# Fitting a nanobody to a cold shock domain

The surface covered by this nanobody was a sheet of exposed aromatic side chains, bordered by charged residues and a short helix. It belonged to the target, a cold shock domain-containing protein from Bacillus mycoides. All structures and binding outcomes here were computed, and none was measured.

Target sequence: MKTTGVCSWFQVEKGYGFIKADSGEENIFVHHTQIYSKGLKNLTVGEPLEFELTIDPNGKKIAENVTGPNGASVQGK

Starting nanobody: EVQLLESGGGLVQPGGSLRLSCAASGRTGEFDAMAWFRQAPGKERELVSEIIFDYITYYADSVKGRFTISRDNSKNTLYLQMNSLKPEDTAVYYCNANNFFSGRNIDYWGQGTLVTVSS

A model of the two together, with the target as the first chain:
Amino acid sequence: MKTTGVCSWFQVEKGYGFIKADSGEENIFVHHTQIYSKGLKNLTVGEPLEFELTIDPNGKKIAENVTGPNGASVQGK
Amino acid sequence: EVQLLESGGGLVQPGGSLRLSCAASGRTGEFDAMAWFRQAPGKERELVSEIIFDYITYYADSVKGRFTISRDNSKNTLYLQMNSLKPEDTAVYYCNANNFFSGRNIDYWGQGTLVTVSS
């Protein structure tokens, strides 16, 4: 399911963070291995993102195939 | 008060193996994420491996195929099985844990265990 949102926060040293969907859905987890970037695989708070939302069996929300708008490389730091 | 205690470090010859353990105390629930970091002298601390929600795993390219992360939630223990060790793996290895869904998003760090790979 393709979804849009913004980066809520991202811990660069650990390589993960969270996204808030434009729909209002929060606490969507993102791991740097799912981030498309031509540069560093990190995210800046507030940057716009597109991703596929997956909900695991325990109800945790996971972002996959994370890009910037229209499939572009993320902004990052 | 959460405390992480690493063990299993030591001196090993190239090609050898070690198993690191990280025991968590002071916590009755699960951590959402646990990880191993390492820091060699004169270098920045780097992520070696992590396990998130007990099924999302990551390995740094330098250790893929040689190291295996696992955890035993019944004992609140994180493991790192290190095989085919190289001198470049020499470092202090740190355990890290975080529980970001329980609301506090607080990092917990162990004090580290030294791994030396040398003849």

Numbering runs sequentially along each chain and follows no antibody scheme. At the start, the binder's CDR2 and CDR3 covered target W9, Y16, F18 and F29, with CDR2 extending to target H31, D56 and K60. Framework and CDR3 residues met the target loop carrying E13 and K14. Every mutation was made in the binder, on the current lead, meaning the best design so far.

## 1. Positions 103 and 104

In CDR3, G to D at position 103 and R to G at position 104 were predicted to strengthen binding. Neither position held a steady target contact before or after, so the contacts did not explain the gain. Moving the glycine or reversing the local charge may have mattered. This design became the current lead.

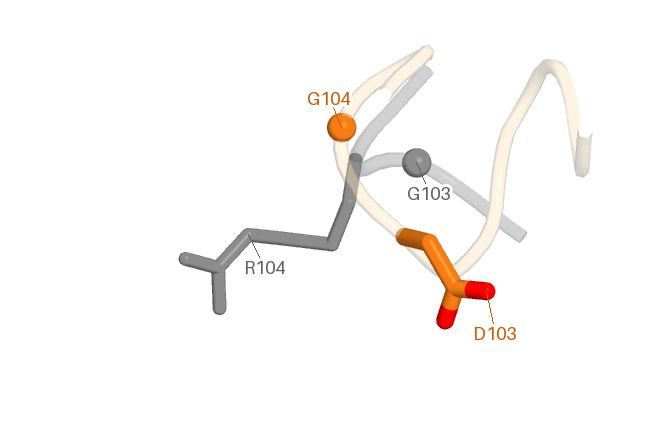
G to D at position 103 and R to G at position 104, with the old binder (gray side chain) laid onto the new pose (orange) and no target residue (blue elsewhere) near enough to draw. The close-ups each come from a single predicted structure, whose polar contacts are dashed; the text goes by what most predictions agree on, which may be fewer bonds.

## 2. Position 105

N to K at position 105 left predicted binding about the same. Both side chains lay against target W9, and the extra length and charge apparently added little. The current lead kept its asparagine.

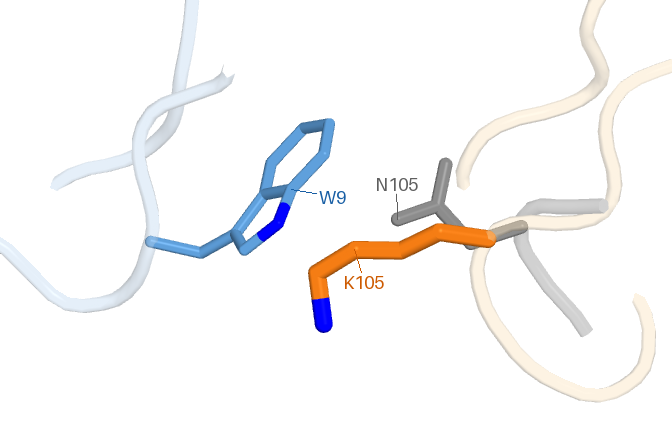
N to K at position 105, with target W9.

## 3. Positions 50, 96 and 100

Combining E to L at position 50, N to W at position 96 and F to Y at position 100 was expected to reduce affinity greatly. In the current lead, binder E50 and N96 hydrogen-bonded to target H31 and K14 respectively, while binder F100 sat among the aromatics. The variant could not be placed reliably, so blaming the loss of those polar side chains would be a guess. It was discarded.

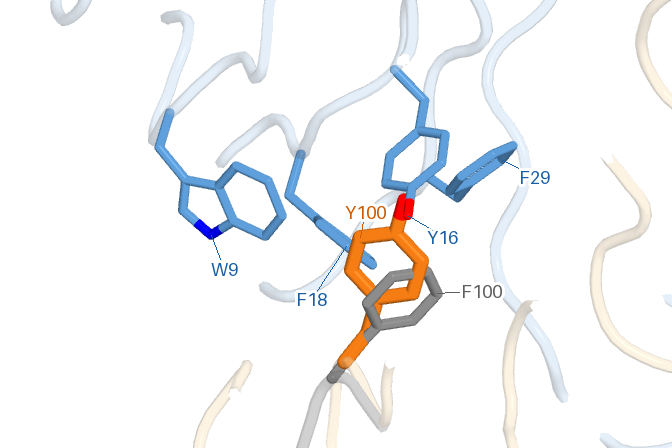
F to Y at position 100, laid onto the earlier design's pose, with target W9, Y16, F18 and F29.

## 4. Position 100

F to W at position 100 made no appreciable difference in silico. The indole kept target Y16, F18 and F29 and also reached W9, while binder N98 gained hydrogen bonds to target K14 and Y16. The site seemed to accept a larger ring without rewarding it, and phenylalanine stayed.

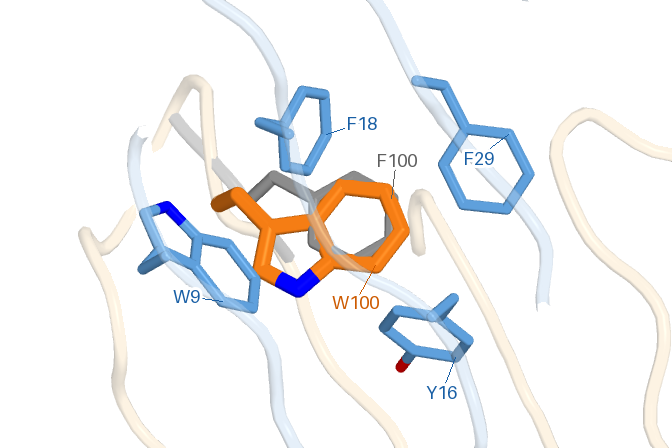
F to W at position 100, with target W9, Y16, F18 and F29.

## 5. Positions 50 and 101

With E to Y at position 50 and F to Y at position 101, the design underperformed in silico. Binder Y50 still bonded to target H31 but left Y16 for K14, and binder Y101 added contacts with target K60 and the K61 backbone. Elsewhere, binder Y55 lost its hydrogen bond to target D56, and binder F53 left target I62. Such losses may have outweighed the gains, and neither mutation was kept.

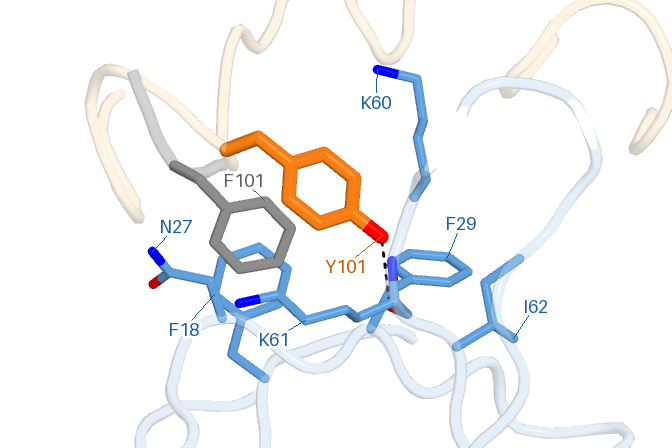
F to Y at position 101, with the old binder laid onto the new pose, near target F18, N27, K60 and K61.

## 6. Position 98

N to D at position 98 was expected to enhance affinity. The CDR3 asparagine had only grazed target K14 and Y16, whereas aspartate formed a salt bridge with the lysine and a hydrogen bond with the tyrosine. Adding negative charge with almost no change in size apparently repaid the loss of packing by binder L47 and N105. The mutation entered the current lead.

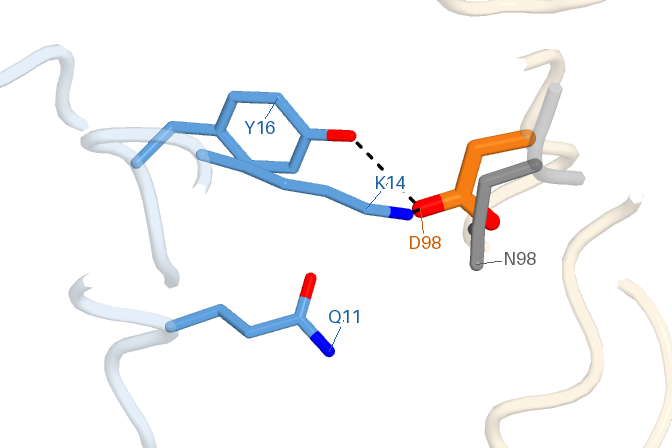
N to D at position 98, with target Q11, K14 and Y16.

## 7. Positions 50 and 100

E to Q at position 50 with F to Y at position 100 was predicted to weaken binding. Glutamine bonded to target H31 and the K14 backbone but no longer rested on Y16. Tyrosine kept only target F18, losing Y16 and F29. Poorer coverage of the aromatic sheet was a plausible cause, though either mutation could have been responsible. Both were dropped.

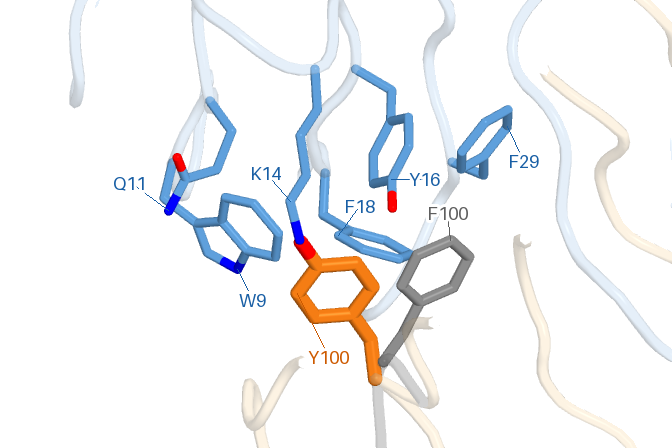
F to Y at position 100, with target W9, Q11, K14, Y16, F18 and F29.

## 8. Position 55

Y to T at position 55 was roughly neutral, by the model. The CDR2 tyrosine had leaned on target D56 and hydrogen-bonded to it, while threonine scarcely reached it. That interaction therefore seemed to contribute little. The current lead was unchanged.

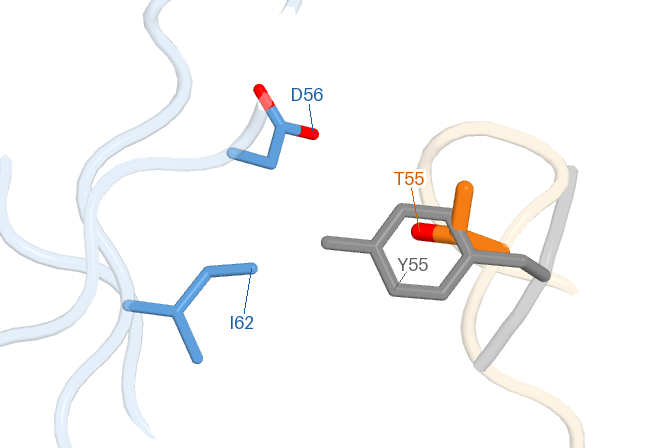
Y to T at position 55, with target D56 and I62.

## 9. Positions 55, 100 and 107

Together, Y to F at position 55, F to D at position 100 and D to H at position 107 were predicted to impair binding severely. Binder D100 made no lasting contact, as might be expected of a short, charged group facing aromatic rings. Binder H107 traded the salt bridge with target K14 for contact with Q11, and binder F55 could not hydrogen-bond to target D56. The lost ring and salt bridge were the likelier causes. Nothing was carried forward.

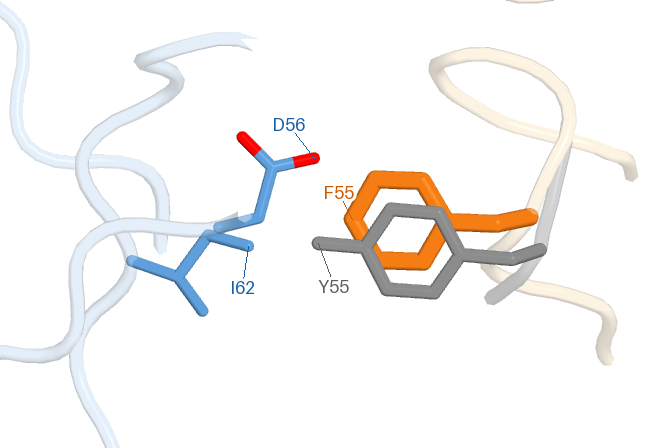
Y to F at position 55, with target D56 and I62.

## 10. Positions 99, 101 and 105

A design carrying N to I at position 99, F to R at position 101 and N to A at position 105 outperformed the current lead in silico. Binder F101's packing against target F18 and N27 disappeared, and CDR3 gathered around target W9. The backbones of binder R101 and S102 hydrogen-bonded to it, and binder F100 and A105 packed against it. Position 99 remained without steady contact. A better-fitting loop shape seemed likely, and all three mutations joined the current lead.

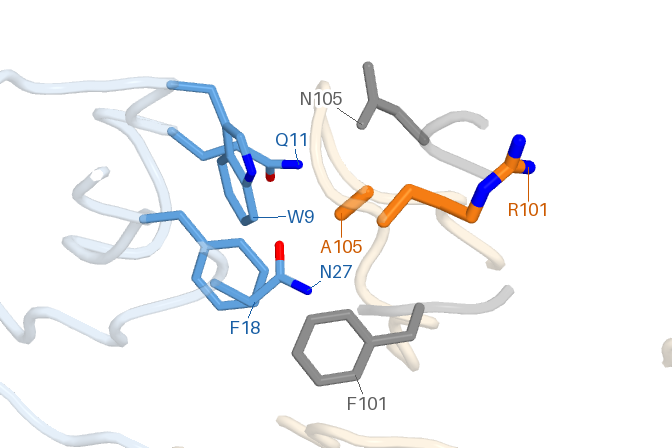
F to R at position 101 and N to A at position 105, with target W9, Q11, F18 and N27.

## 11. Positions 52 and 101

I to V at position 52 and R to T at position 101 made the nanobody less likely to bind, by the model. Valine still touched target Y16 and F29, but target W9 lost both backbone hydrogen bonds and its packing with binder A105. Beta-branched threonine may have altered the loop, although the smaller valine could also have contributed. Neither was retained.

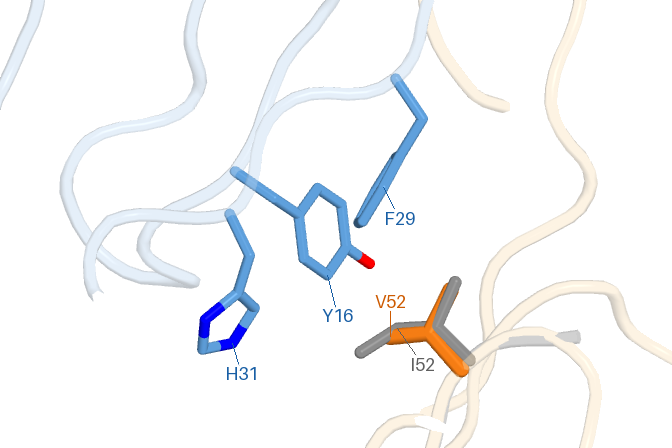
I to V at position 52, with target Y16, F29 and H31.

## 12. Positions 55, 56 and 100

Y to Q at position 55, I to L at position 56 and F to V at position 100 were expected to reduce affinity sharply. Glutamine only brushed target D56, and leucine added contact with target H31. Valine kept target W9, Y16 and F18 but missed F29, while binder E50 came off target Y16. Hydrophobicity without a broad ring may have been insufficient at position 100. The design was set aside.

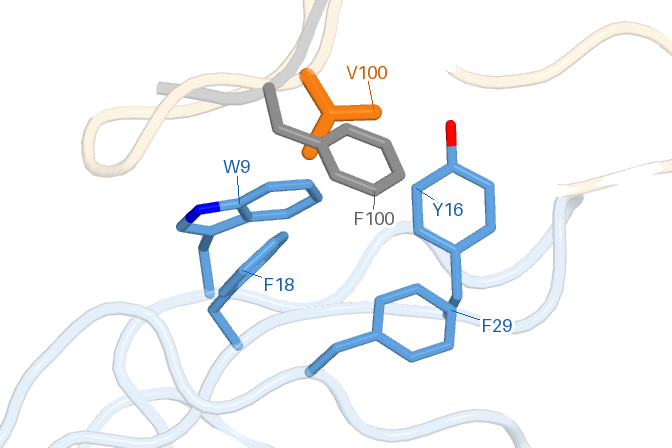
F to V at position 100, with target W9, Y16, F18 and F29.

## 13. Positions 55, 58 and 96

After Y to F at position 55, Y to V at position 58 and N to S at position 96, binding was predicted to weaken. Binder Y58 had spanned target H31, H32 and T33, whereas valine reached only H31. Serine preserved the hydrogen bond to target K14, and phenylalanine lost the one to target D56. Since that bond had seemed dispensable in design 8, uncovering the helix was the stronger suspect. The current lead stood.

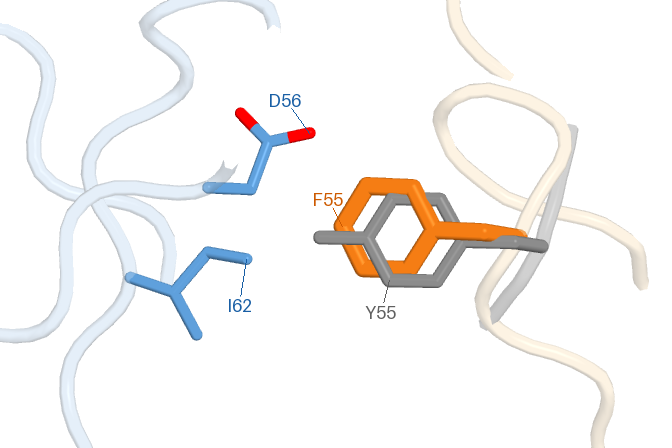
Y to F at position 55, beside target D56 and I62.

## 14. Positions 53, 55 and 104

The design with F to E at position 53, Y to I at position 55 and G to F at position 104 underperformed badly in silico. Glutamate formed a salt bridge with target K60 but gave up F29, isoleucine shifted to target I62, and the new phenylalanine met target W9. Meanwhile, binder A33 and E50 left target Y16, and binder F100 left target W9. The new contacts apparently could not offset disturbed central packing, and the mutations were dropped.

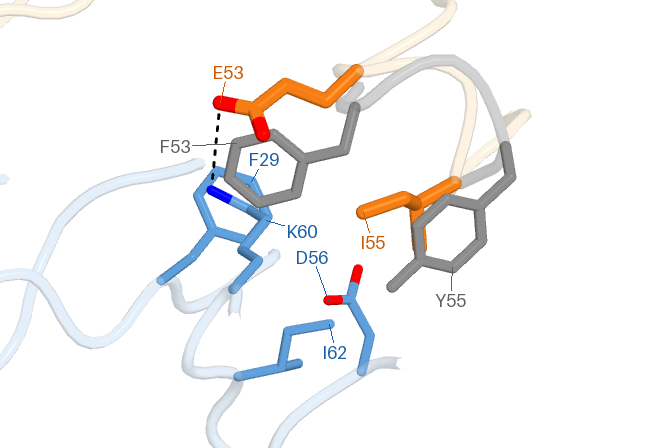
F to E at position 53 and Y to I at position 55, with target F29, D56, K60 and I62.

## 15. Position 52

I to L at position 52 was predicted to weaken binding greatly. Leucine kept target Y16 and F29 and added H31, but neighbouring binder I56 lost target F29. These modest shifts hardly explained so large a penalty. Because the two side chains are isomers, the site was probably sensitive to where the chain branched. Isoleucine stayed.

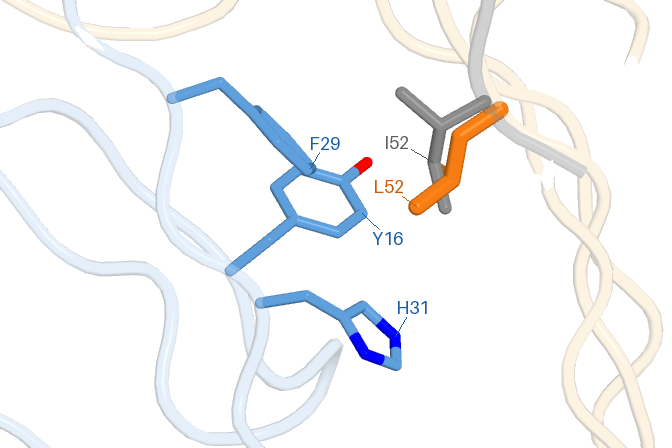
I to L at position 52, with target Y16, F29 and H31.

## 16. Positions 103 and 107

D to L at position 103 and D to S at position 107 were predicted to impair binding. Position 103 only skimmed target W9 in either form, though binder S102 lost its backbone bond to that residue. Serine 107 forfeited the salt bridge to target K14, which suggested, as in design 9, that this charge pair mattered. Both aspartates were kept.

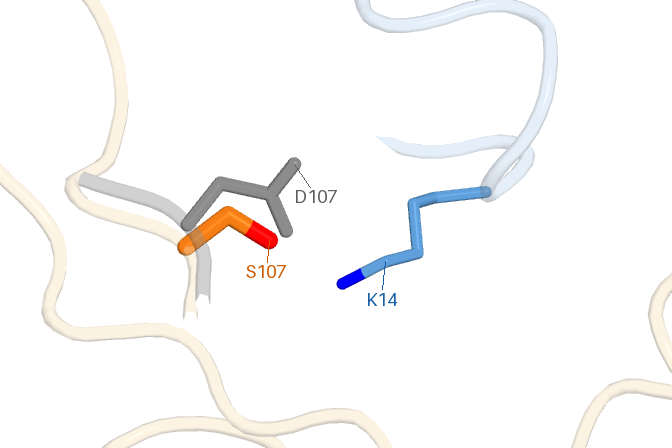
D to S at position 107, with target K14.

## 17. Positions 50, 100 and 103

With E to S at position 50, F to Y at position 100 and D to N at position 103, the nanobody was far less likely to bind, by the model. Serine lost target Y16 and hardly reached H31, while position 103 remained peripheral. Tyrosine lost target W9, as did the backbones of binder R101 and S102. Both CDR2 and CDR3 appeared to have loosened, and the design was discarded.

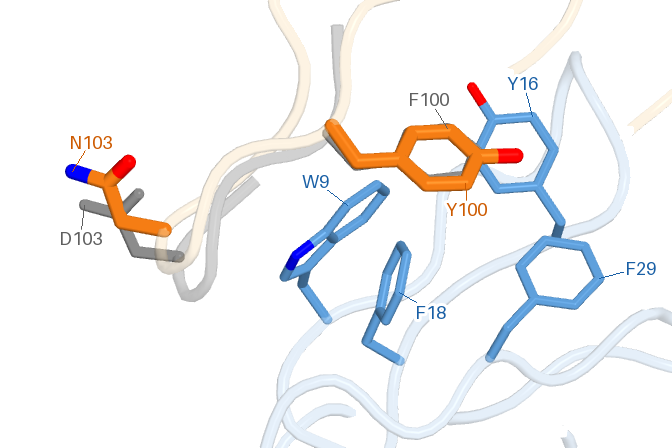
F to Y at position 100 and D to N at position 103, with target W9, Y16, F18 and F29.

## What this target wants from a binder

Design 10 was the best overall, with a confidently modelled interface and predicted binding far stronger than at the start. It carried D98, I99, R101, D103, G104 and A105.

Final nanobody: EVQLLESGGGLVQPGGSLRLSCAASGRTGEFDAMAWFRQAPGKERELVSEIIFDYITYYADSVKGRFTISRDNSKNTLYLQMNSLKPEDTAVYYCNADIFRSDGAIDYWGQGTLVTVSS

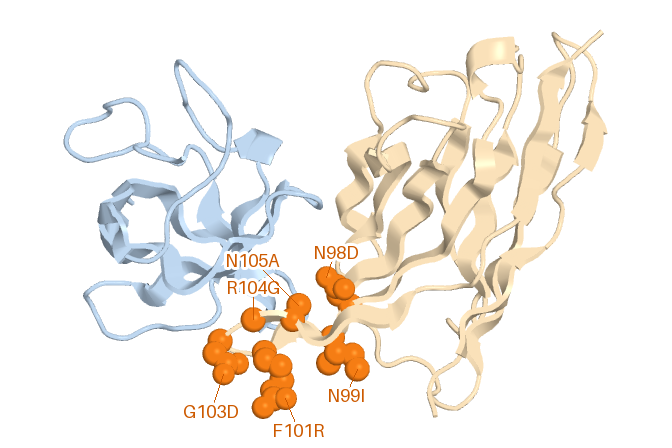
The final complex, with the target pale blue, the binder pale orange and side chains that differ from the start as orange spheres.

The predictions favored close-fitting, nonpolar cover for the target's aromatic sheet: phenylalanine or tryptophan at binder position 100, isoleucine at 52 and probably a ring at 53. Around target K14 they favored negative charge, clearly at binder position 98 and probably at 107. Combined mutations also pointed to keeping binder E50 against target Y16 and H31, binder Y58 over the helix, and a CDR3 whose backbone bonded to target W9, as it did with binder I99, R101 and A105.

Binder position 55 tolerated a smaller side chain, whereas leucine at 52 was the clearest thing to avoid. Every design that replaced binder E50 or put aspartate, valine or tyrosine at 100 underperformed in silico, although none of those mutations was tested alone. Extra contacts did not reliably improve predicted binding, especially when packing on the aromatic sheet was lost in exchange.